The target was a bacterial DUF4911 domain-containing protein.

Target sequence: MKSKNWLIQLPRDKIAFFQWVIEAHDGLAQFRTVDPYKAIIKLMVPPGSESDLEELISHLAKEMGFEISFIHKK

Starting nanobody (VHH), numbered sequentially along the chain: QVQLVESGGGLVQPGGSLRLSCAASRSISSLAGTGWYRQAPGKERESVASHYGPFGPKYADSVKGRFTISRDNAKNTVYLQMNSLKPEDTAVYYCTTLQEGQDRRSWGQGTQVTVSS

In silico complex, binder last:
Amino acid sequence: MKSKNWLIQLPRDKIAFFQWVIEAHDGLAQFRTVDPYKAIIKLMVPPGSESDLEELISHLAKEMGFEISFIHKK
Amino acid sequence: QVQLVESGGGLVQPGGSLRLSCAASRSISSLAGTGWYRQAPGKERESVASHYGPFGPKYADSVKGRFTISRDNAKNTVYLQMNSLKPEDTAVYYCTTLQEGQDRRSWGQGTQVTVSS
Repeated sequence: MKSKNWLIQLPRDKIAFFQWVIEAHDGLAQFRTVDPYKAIIKLMVPPGSESDLEELISHLAKEMGFEISFIHKK
Repeated sequence: QVQLVESGGGLVQPGGSLRLSCAASRSISSLAGTGWYRQAPGKERESVASHYGPFGPKYADSVKGRFTISRDNAKNTVYLQMNSLKPEDTAVYYCTTLQEGQDRRSWGQGTQVTVSS
């Protein structure tokens, strides 16, 4: 069972906040910034965490009023 | 950039309590978040407590019910109350903050907490 890589684009001024949220949820995903200028980040998602992570992202986008674009989920 | 200075660490017996303070060098009234991380020897740094955005405080499972994050805006200070301390809580504790509109968090240099008989 291999971790999956999700590439995500979000507003540049939300990267640090999003990273903090991910880090505060133990074992949900690992965070890496791929392109800080274009605000592209990578989440390394353990098997079985996909639904919880999508739910968190959806909740965050709704509550904070910012958009998250999935580039790919492999 | 905000400079952060942690204090209140030390040596304490298991079951004891400590209150960590994190003094900010400038106003913290517009912070998007405050938090505490820790790093024990040979281990990766981990989140301990965070309070960010419109959400309530979030705690690591290992400290839930024992640690409480708070802040005093008039004193530009963030706190971590640590109760029922265990040897596993031994680590350097780091304060971190995120100002609104900034793309990087500020970090303190850390304060050592040692829980030992």

All structures and binding outcomes described here were computational predictions, and none was measured experimentally.

## Design 1: Pro54Gly/Arg104Thr

In the starting binder, CDR2 residue Pro54 packed against the target's Met64, and Arg104 of CDR3 grazed its Ala16. Pro54Gly/Arg104Thr ranked about the same and was not kept. Gly54 only brushed the target's His59, while Thr104 remained marginal. The binder's Phe55 exchanged target residues Glu63 and Met64 for Leu56, so new packing may have offset what was lost.

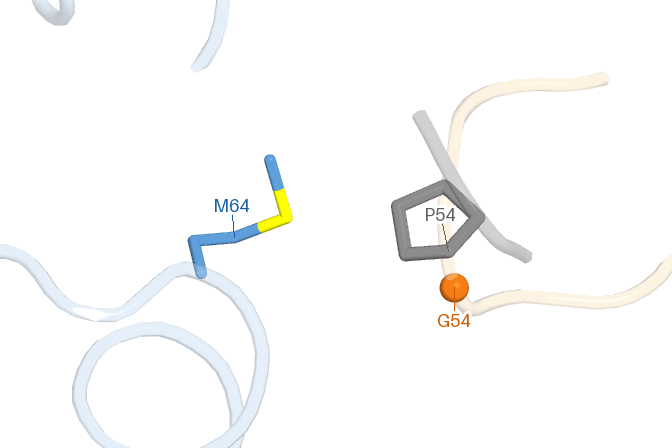
Pro54Gly near the target's Met64, with the old side chain in gray, the new residue in orange and the target in blue. The close-ups each come from a single predicted structure, whose polar contacts are dashed; the text follows the consensus of the predictions, so the two can differ.

## Design 2: Ser50Asp/Pro54Val

Ser50Asp/Pro54Val replaced a CDR2 serine that packed against and hydrogen-bonded to the target's Trp20, along with the proline beside its Met64. The pair was predicted to impair binding, and no reliable pose emerged. Burying a carboxylate against tryptophan could have been costly, although the valine's effect could not be separated.

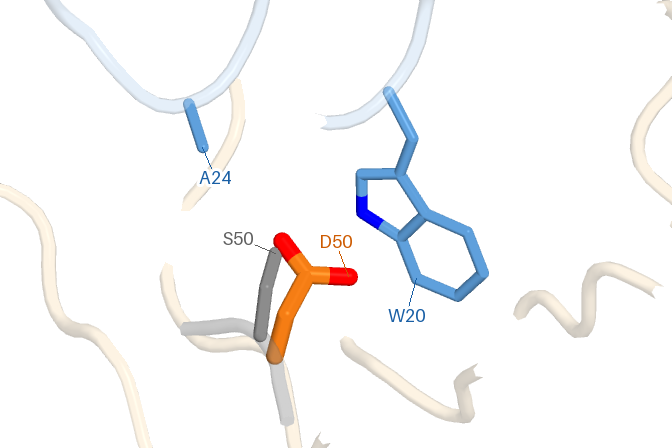
Ser50Asp, overlaid on the earlier pose, with target residues Trp20 and Ala24.

## Design 3: Gly33Arg

Gly33Arg altered a CDR1 glycine that made only glancing contact with the target's Trp20. This design underperformed the working design in silico and could not be placed with confidence. A long, charged side chain probably found little room beside that aromatic surface.

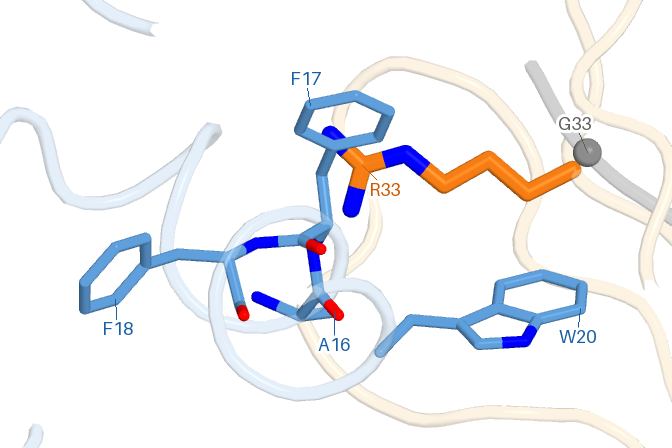
Gly33Arg, superimposed on the earlier pose, with the target's Ala16, Phe17, Phe18 and Trp20.

## Design 4: Thr34Met

The neighboring CDR1 residue, Thr34, also skimmed the target's Trp20. Thr34Met left predicted binding essentially unchanged and was set aside. Methionine made the same faint contact, suggesting that extra length gained nothing here, and the binder's Phe55 lost its packing on the target's Met64.

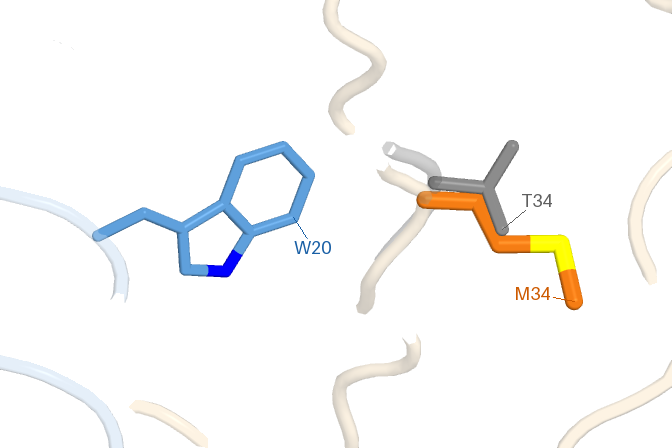
Thr34Met beside the target's Trp20.

## Design 5: Tyr52Arg/Pro54Arg

In CDR2, Tyr52 covered the target's Phe17, Trp20, Val21 and Ala24, while Pro54 met its Met64. Tyr52Arg/Pro54Arg ranked worse than the working design. The binding mode became uncertain, plausibly because positive charges now faced a hydrophobic patch that offered little compensation for stripping away their water.

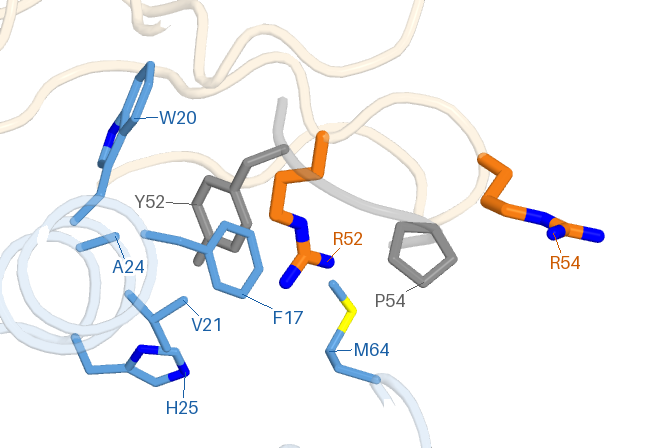
Tyr52Arg/Pro54Arg, laid onto the earlier pose, with target residues Phe17, Trp20, Val21, Ala24, His25 and Met64.

## Design 6: Ser50Gly/Tyr52Asn

Ser50Gly/Tyr52Asn changed both the binder's hydrogen-bond partner for target Trp20 and the ring spanning target Phe17, Trp20, Val21 and Ala24. Predicted binding weakened, and the model did not settle on a dependable pose. Glycine lacks the hydroxyl and asparagine offers little nonpolar surface, so either loss could have been responsible.

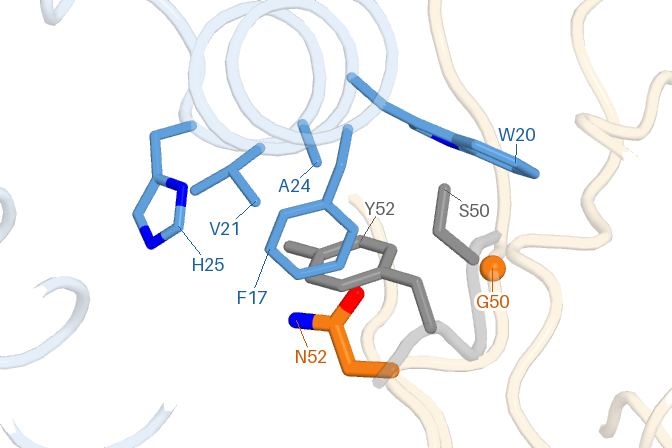
Ser50Gly/Tyr52Asn, overlaid on the earlier pose, with the target's Phe17, Trp20, Val21, Ala24 and His25.

## Design 7: Gly35Tyr/Gly53Ile

The binder's Gly35 in CDR1 and Gly53 in CDR2 lay at the fringes of the target's Trp20 and Phe17, respectively. Gly35Tyr/Gly53Ile underperformed in silico, leaving the orientation unresolved. The tyrosine may have crowded Trp20, or the β-branched isoleucine may have strained the loop.

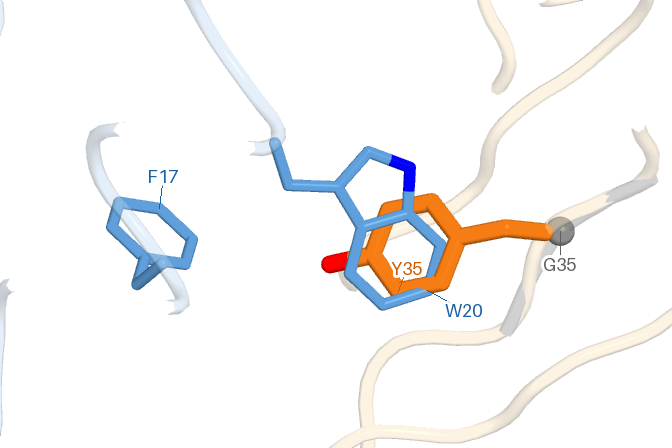
Gly35Tyr, superimposed on the earlier pose, near target residues Phe17 and Trp20.

## Design 8: Ala32Leu/Thr34Val

Ala32Leu/Thr34Val modified CDR1, where Ala32 had no consistent target contact and Thr34 lightly touched the target's Trp20. The variant outperformed the starting binder in silico and became the working design. Leu32 reached the target's Phe17, while Val34 remained peripheral. The binder's framework Asp61 also gained a backbone hydrogen bond to the target's Asp26, despite bringing like charges together. Added hydrophobic packing was a reasonable explanation, but neither mutation was tested alone.

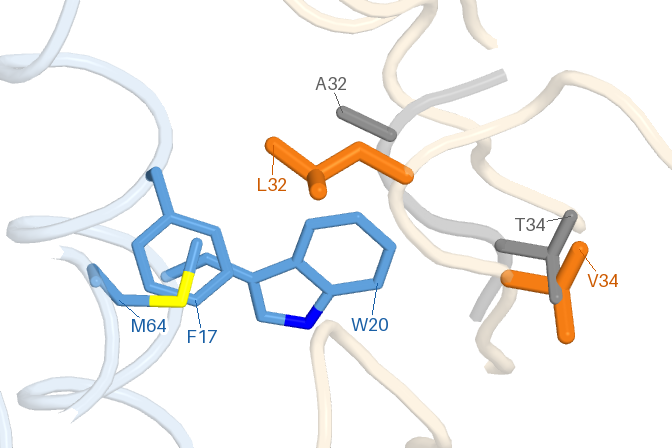
Ala32Leu/Thr34Val with the target's Phe17, Trp20 and Met64.

## Design 9: Ser50Val/Arg105Val

The binder's Ser50 hydrogen-bonded to the target's Trp20, and Arg105 of CDR3 lay against the same residue while forming a salt bridge with target Glu23. Ser50Val/Arg105Val ranked far worse than the working design and yielded no trustworthy pose. Valine can reproduce neither polar interaction, which suggested that hydrophobicity alone was insufficient around Trp20.

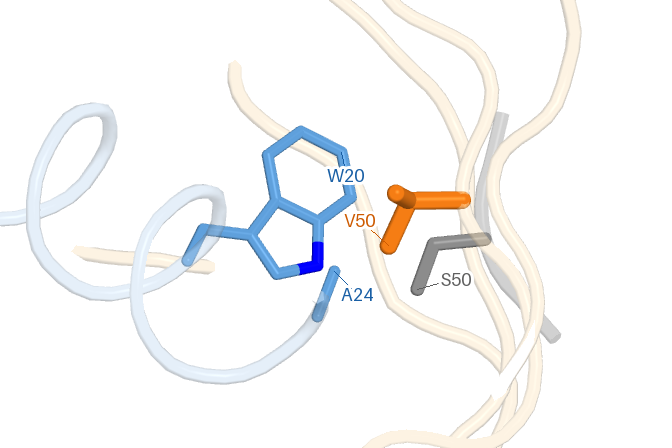
Ser50Val with target residues Trp20 and Ala24.

## Design 10: Gly33Arg

Gly33Arg was next placed between the binder's Leu32 and Val34, where the glycine still grazed the target's Trp20. It was predicted to impair binding severely. No convincing pose formed, so the new neighbors had apparently made no room for arginine.

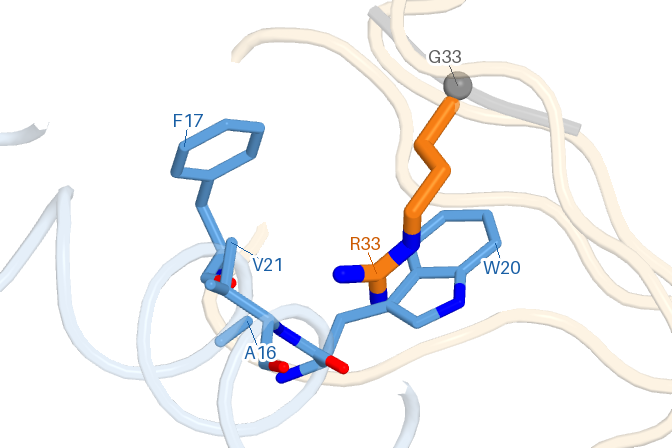
Gly33Arg, laid onto the earlier pose, with the target's Ala16, Phe17, Trp20 and Val21.

## Design 11: Leu98Met/Asp103Trp

Within CDR3, Leu98 packed against the target's Ala16, Phe17 and Trp20, whereas Asp103 only brushed its Ala16. Leu98Met/Asp103Trp ranked worse than the working design. Met98 retained leucine's partners, and Trp103 reached target residues Lys14, Phe17 and Phe66. Among other shifts, the binder's Tyr52 gained a hydrogen bond to target His25, and its Phe55 left target Glu63. These mostly added contacts did not explain the decline.

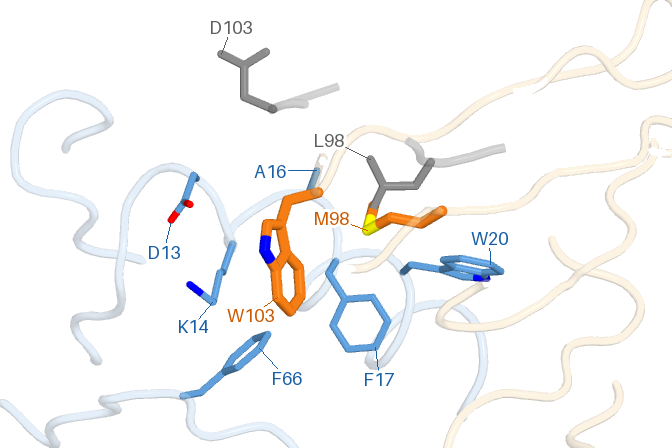
Leu98Met/Asp103Trp with target residues Asp13, Lys14, Ala16, Phe17, Trp20 and Phe66.

## Design 12: Tyr52Leu/Gly53Leu

Tyr52Leu/Gly53Leu replaced the CDR2 tyrosine over target Phe17, Trp20, Val21 and Ala24, and the glycine at the edge of Phe17. The pair was predicted to improve binding and was carried forward. Leu52 gave up only Ala24, and Leu53 packed against the target's Met64. The binder's Phe55 moved from target Glu63 to Val21 and His25, Pro54 picked up Glu63, and the Asp61 hydrogen bond disappeared. Together, the leucines appeared to fit the loop more closely to the nonpolar faces of the target's helices.

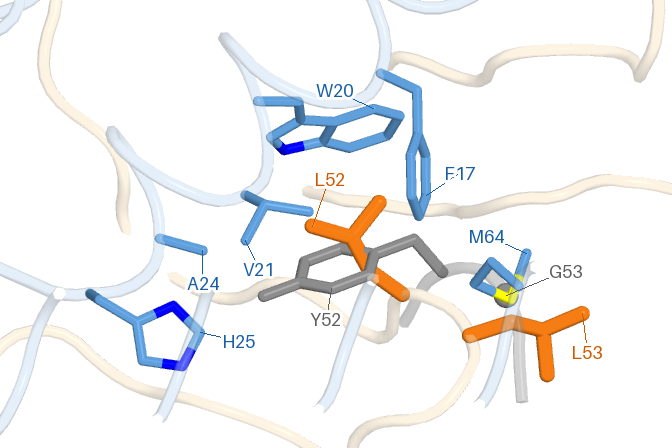
Tyr52Leu/Gly53Leu with the target's Phe17, Trp20, Val21, Ala24, His25 and Met64.

## Design 13: Gly33Arg

With the CDR2 leucines in place, Gly33Arg was introduced again at the binder position skirting the target's Trp20. It underperformed the working design by a wide margin in silico, and its placement was unreliable. The recurrence across different backgrounds pointed to a local conflict of size or charge.

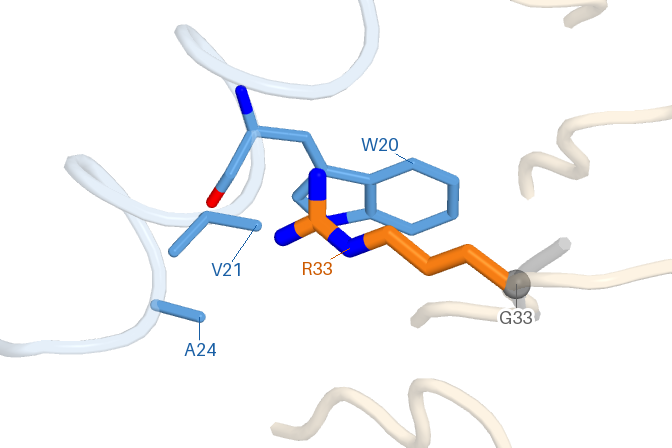
Gly33Arg, overlaid on the earlier pose, with target residues Trp20, Val21 and Ala24.

## Design 14: Leu52Ile/Gln102Ala

The binder's Leu52 rested on the target's Phe17, Trp20 and Val21, and Gln102 of CDR3 made slight contact with its Asp13. Leu52Ile/Gln102Ala ranked better and became the working design. Both new residues kept their predecessors' contacts. The binder's Asp61 regained its backbone hydrogen bond to target Asp26, while Leu32 slipped off target Phe17. Isoleucine's shape may have suited the patch, but the contacts gave no clear reason to credit either mutation.

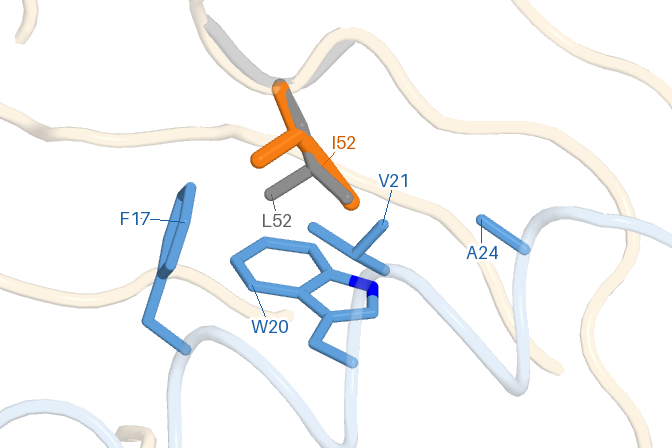
Leu52Ile with the target's Phe17, Trp20, Val21 and Ala24.

## Design 15: Leu98Lys

Leu98Lys changed the CDR3 residue nestled against the target's Ala16, Phe17 and Trp20. Predicted binding fell sharply, and no pose could be assigned with confidence. Lysine probably brought an unpaired charge into this nonpolar site, whereas the uncharged methionine in design 11 had at least preserved the packing.

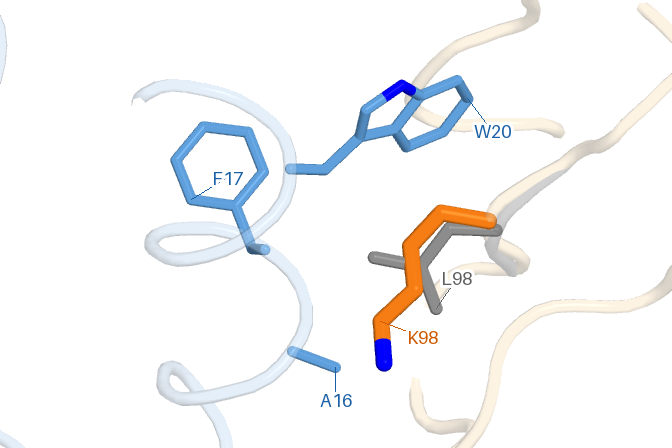
Leu98Lys, superimposed on the earlier pose, with target residues Ala16, Phe17 and Trp20.

## Design 16: Gly33Asp/Arg105Tyr

Gly33Asp/Arg105Tyr replaced the binder's glycine near target Trp20 and its arginine, which packed on Trp20 and paired with target Glu23. The design ranked far worse and adopted a different pose. Asp33 formed a salt bridge with the target's Lys38, while Tyr105 hydrogen-bonded to that lysine and packed against the target's Val34, Asp35 and Lys38. Losing the Glu23 pairing, adding charge beside Trp20, or both may have disfavored the original site.

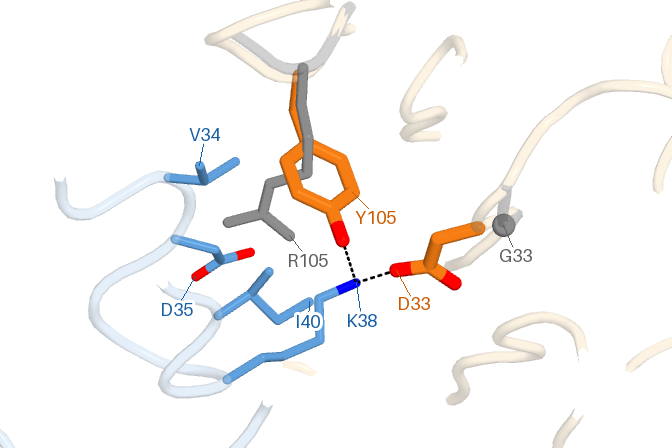
Gly33Asp/Arg105Tyr, with the earlier binder laid onto the new pose, near the target's Val34, Asp35, Lys38 and Ile40.

## Design 17: Pro54Ala

By this stage, Pro54 in CDR2 packed against the target's Leu60, Glu63 and Met64. Pro54Ala outperformed the working design in silico and was retained. Ala54 kept the Met64 contact and formed a backbone hydrogen bond with target His59. Elsewhere, the binder's Leu32 and Leu53 regained packing on target Phe17 and Met64, respectively, and Ser50 recovered its hydrogen bond to target Trp20. Removing the proline ring frees a backbone amide and may have let the loop settle. Unlike the glycine in design 1, alanine also kept a methyl group for packing.

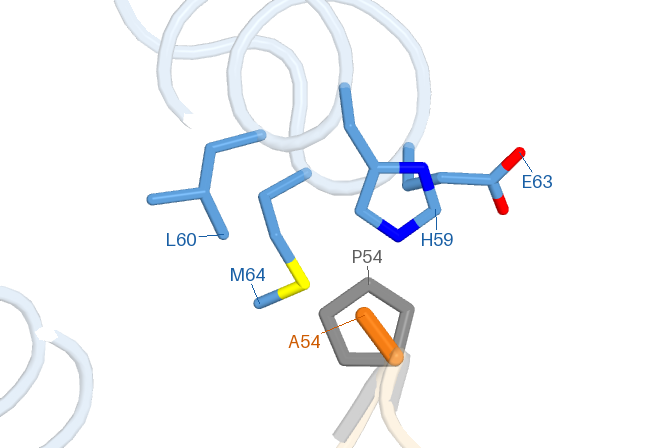
Pro54Ala with target residues His59, Leu60, Glu63 and Met64.

## Design 18: Lys58Val

Lys58Val altered a CDR2 residue lying against the target's Ala24 and His25. It ranked level with the working design and was not adopted. Val58 kept the same partners, and the binder's Ser50 added packing on target Trp20. The lysine therefore seemed to contribute mainly through its hydrocarbon portion.

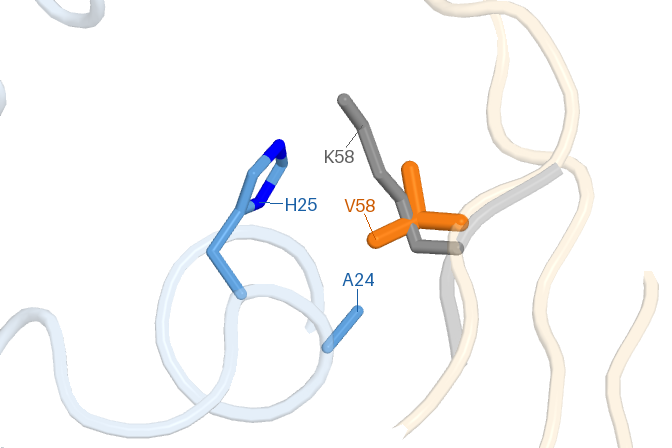
Lys58Val beside the target's Ala24 and His25.

## The resulting binder and the target's preferences

Design 17 was the best overall. It carried Ala32Leu/Thr34Val/Tyr52Ile/Gly53Leu/Pro54Ala/Gln102Ala, ranked far better than the starting nanobody and had a confidently predicted interface.

Final sequence: QVQLVESGGGLVQPGGSLRLSCAASRSISSLLGVGWYRQAPGKERESVASHILAFGPKYADSVKGRFTISRDNAKNTVYLQMNSLKPEDTAVYYCTTLQEGADRRSWGQGTQVTVSS

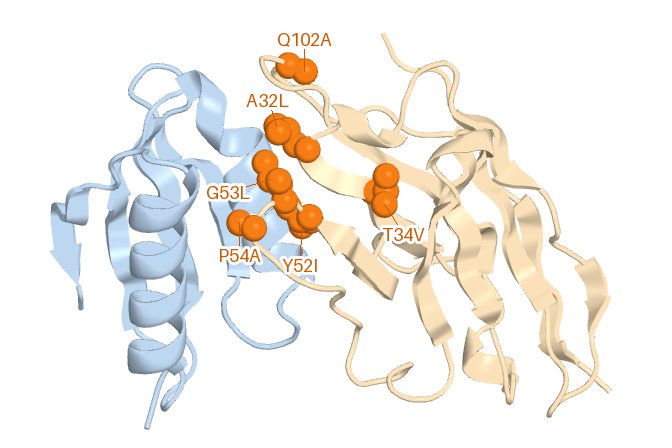
The final complex, with the target in pale blue, the binder in pale orange and side chains that differ from the start as orange spheres.

The predictions favored aliphatic coverage of the target's helical patch at Ala16, Phe17, Trp20 and Val21. The binder's Ile52 and Leu98 supplied most of it, with Leu32 on Phe17 and Thr96 on Trp20. Against the target helix running from Leu56 to Met64, they favored Leu53, a small Ala54 able to hydrogen-bond through its backbone, and the aromatic Phe55, which also reached target Val21 and His25.

The favored designs also preserved the polar contacts around this core. The binder's Ser50 hydrogen-bonded to target Trp20, while framework Tyr37 and CDR3 Arg105 engaged target Glu23 by a hydrogen bond and a salt bridge. At the rim, binder Asp61 made a backbone hydrogen bond to target Asp26, and position 58 tolerated lysine or valine.

The clearest changes to avoid, on these predictions, were arginine in place of the binder's Gly33 and lysine in place of its Leu98. Replacing Ser50 or Arg105, making position 52 polar or charged, and placing large aromatics at 35 or 103 also accompanied poorer rankings, although only in paired mutations. Overall, the models favored well-fitted nonpolar side chains over added bulk, with charge kept off the hydrophobic patch unless it had a partner.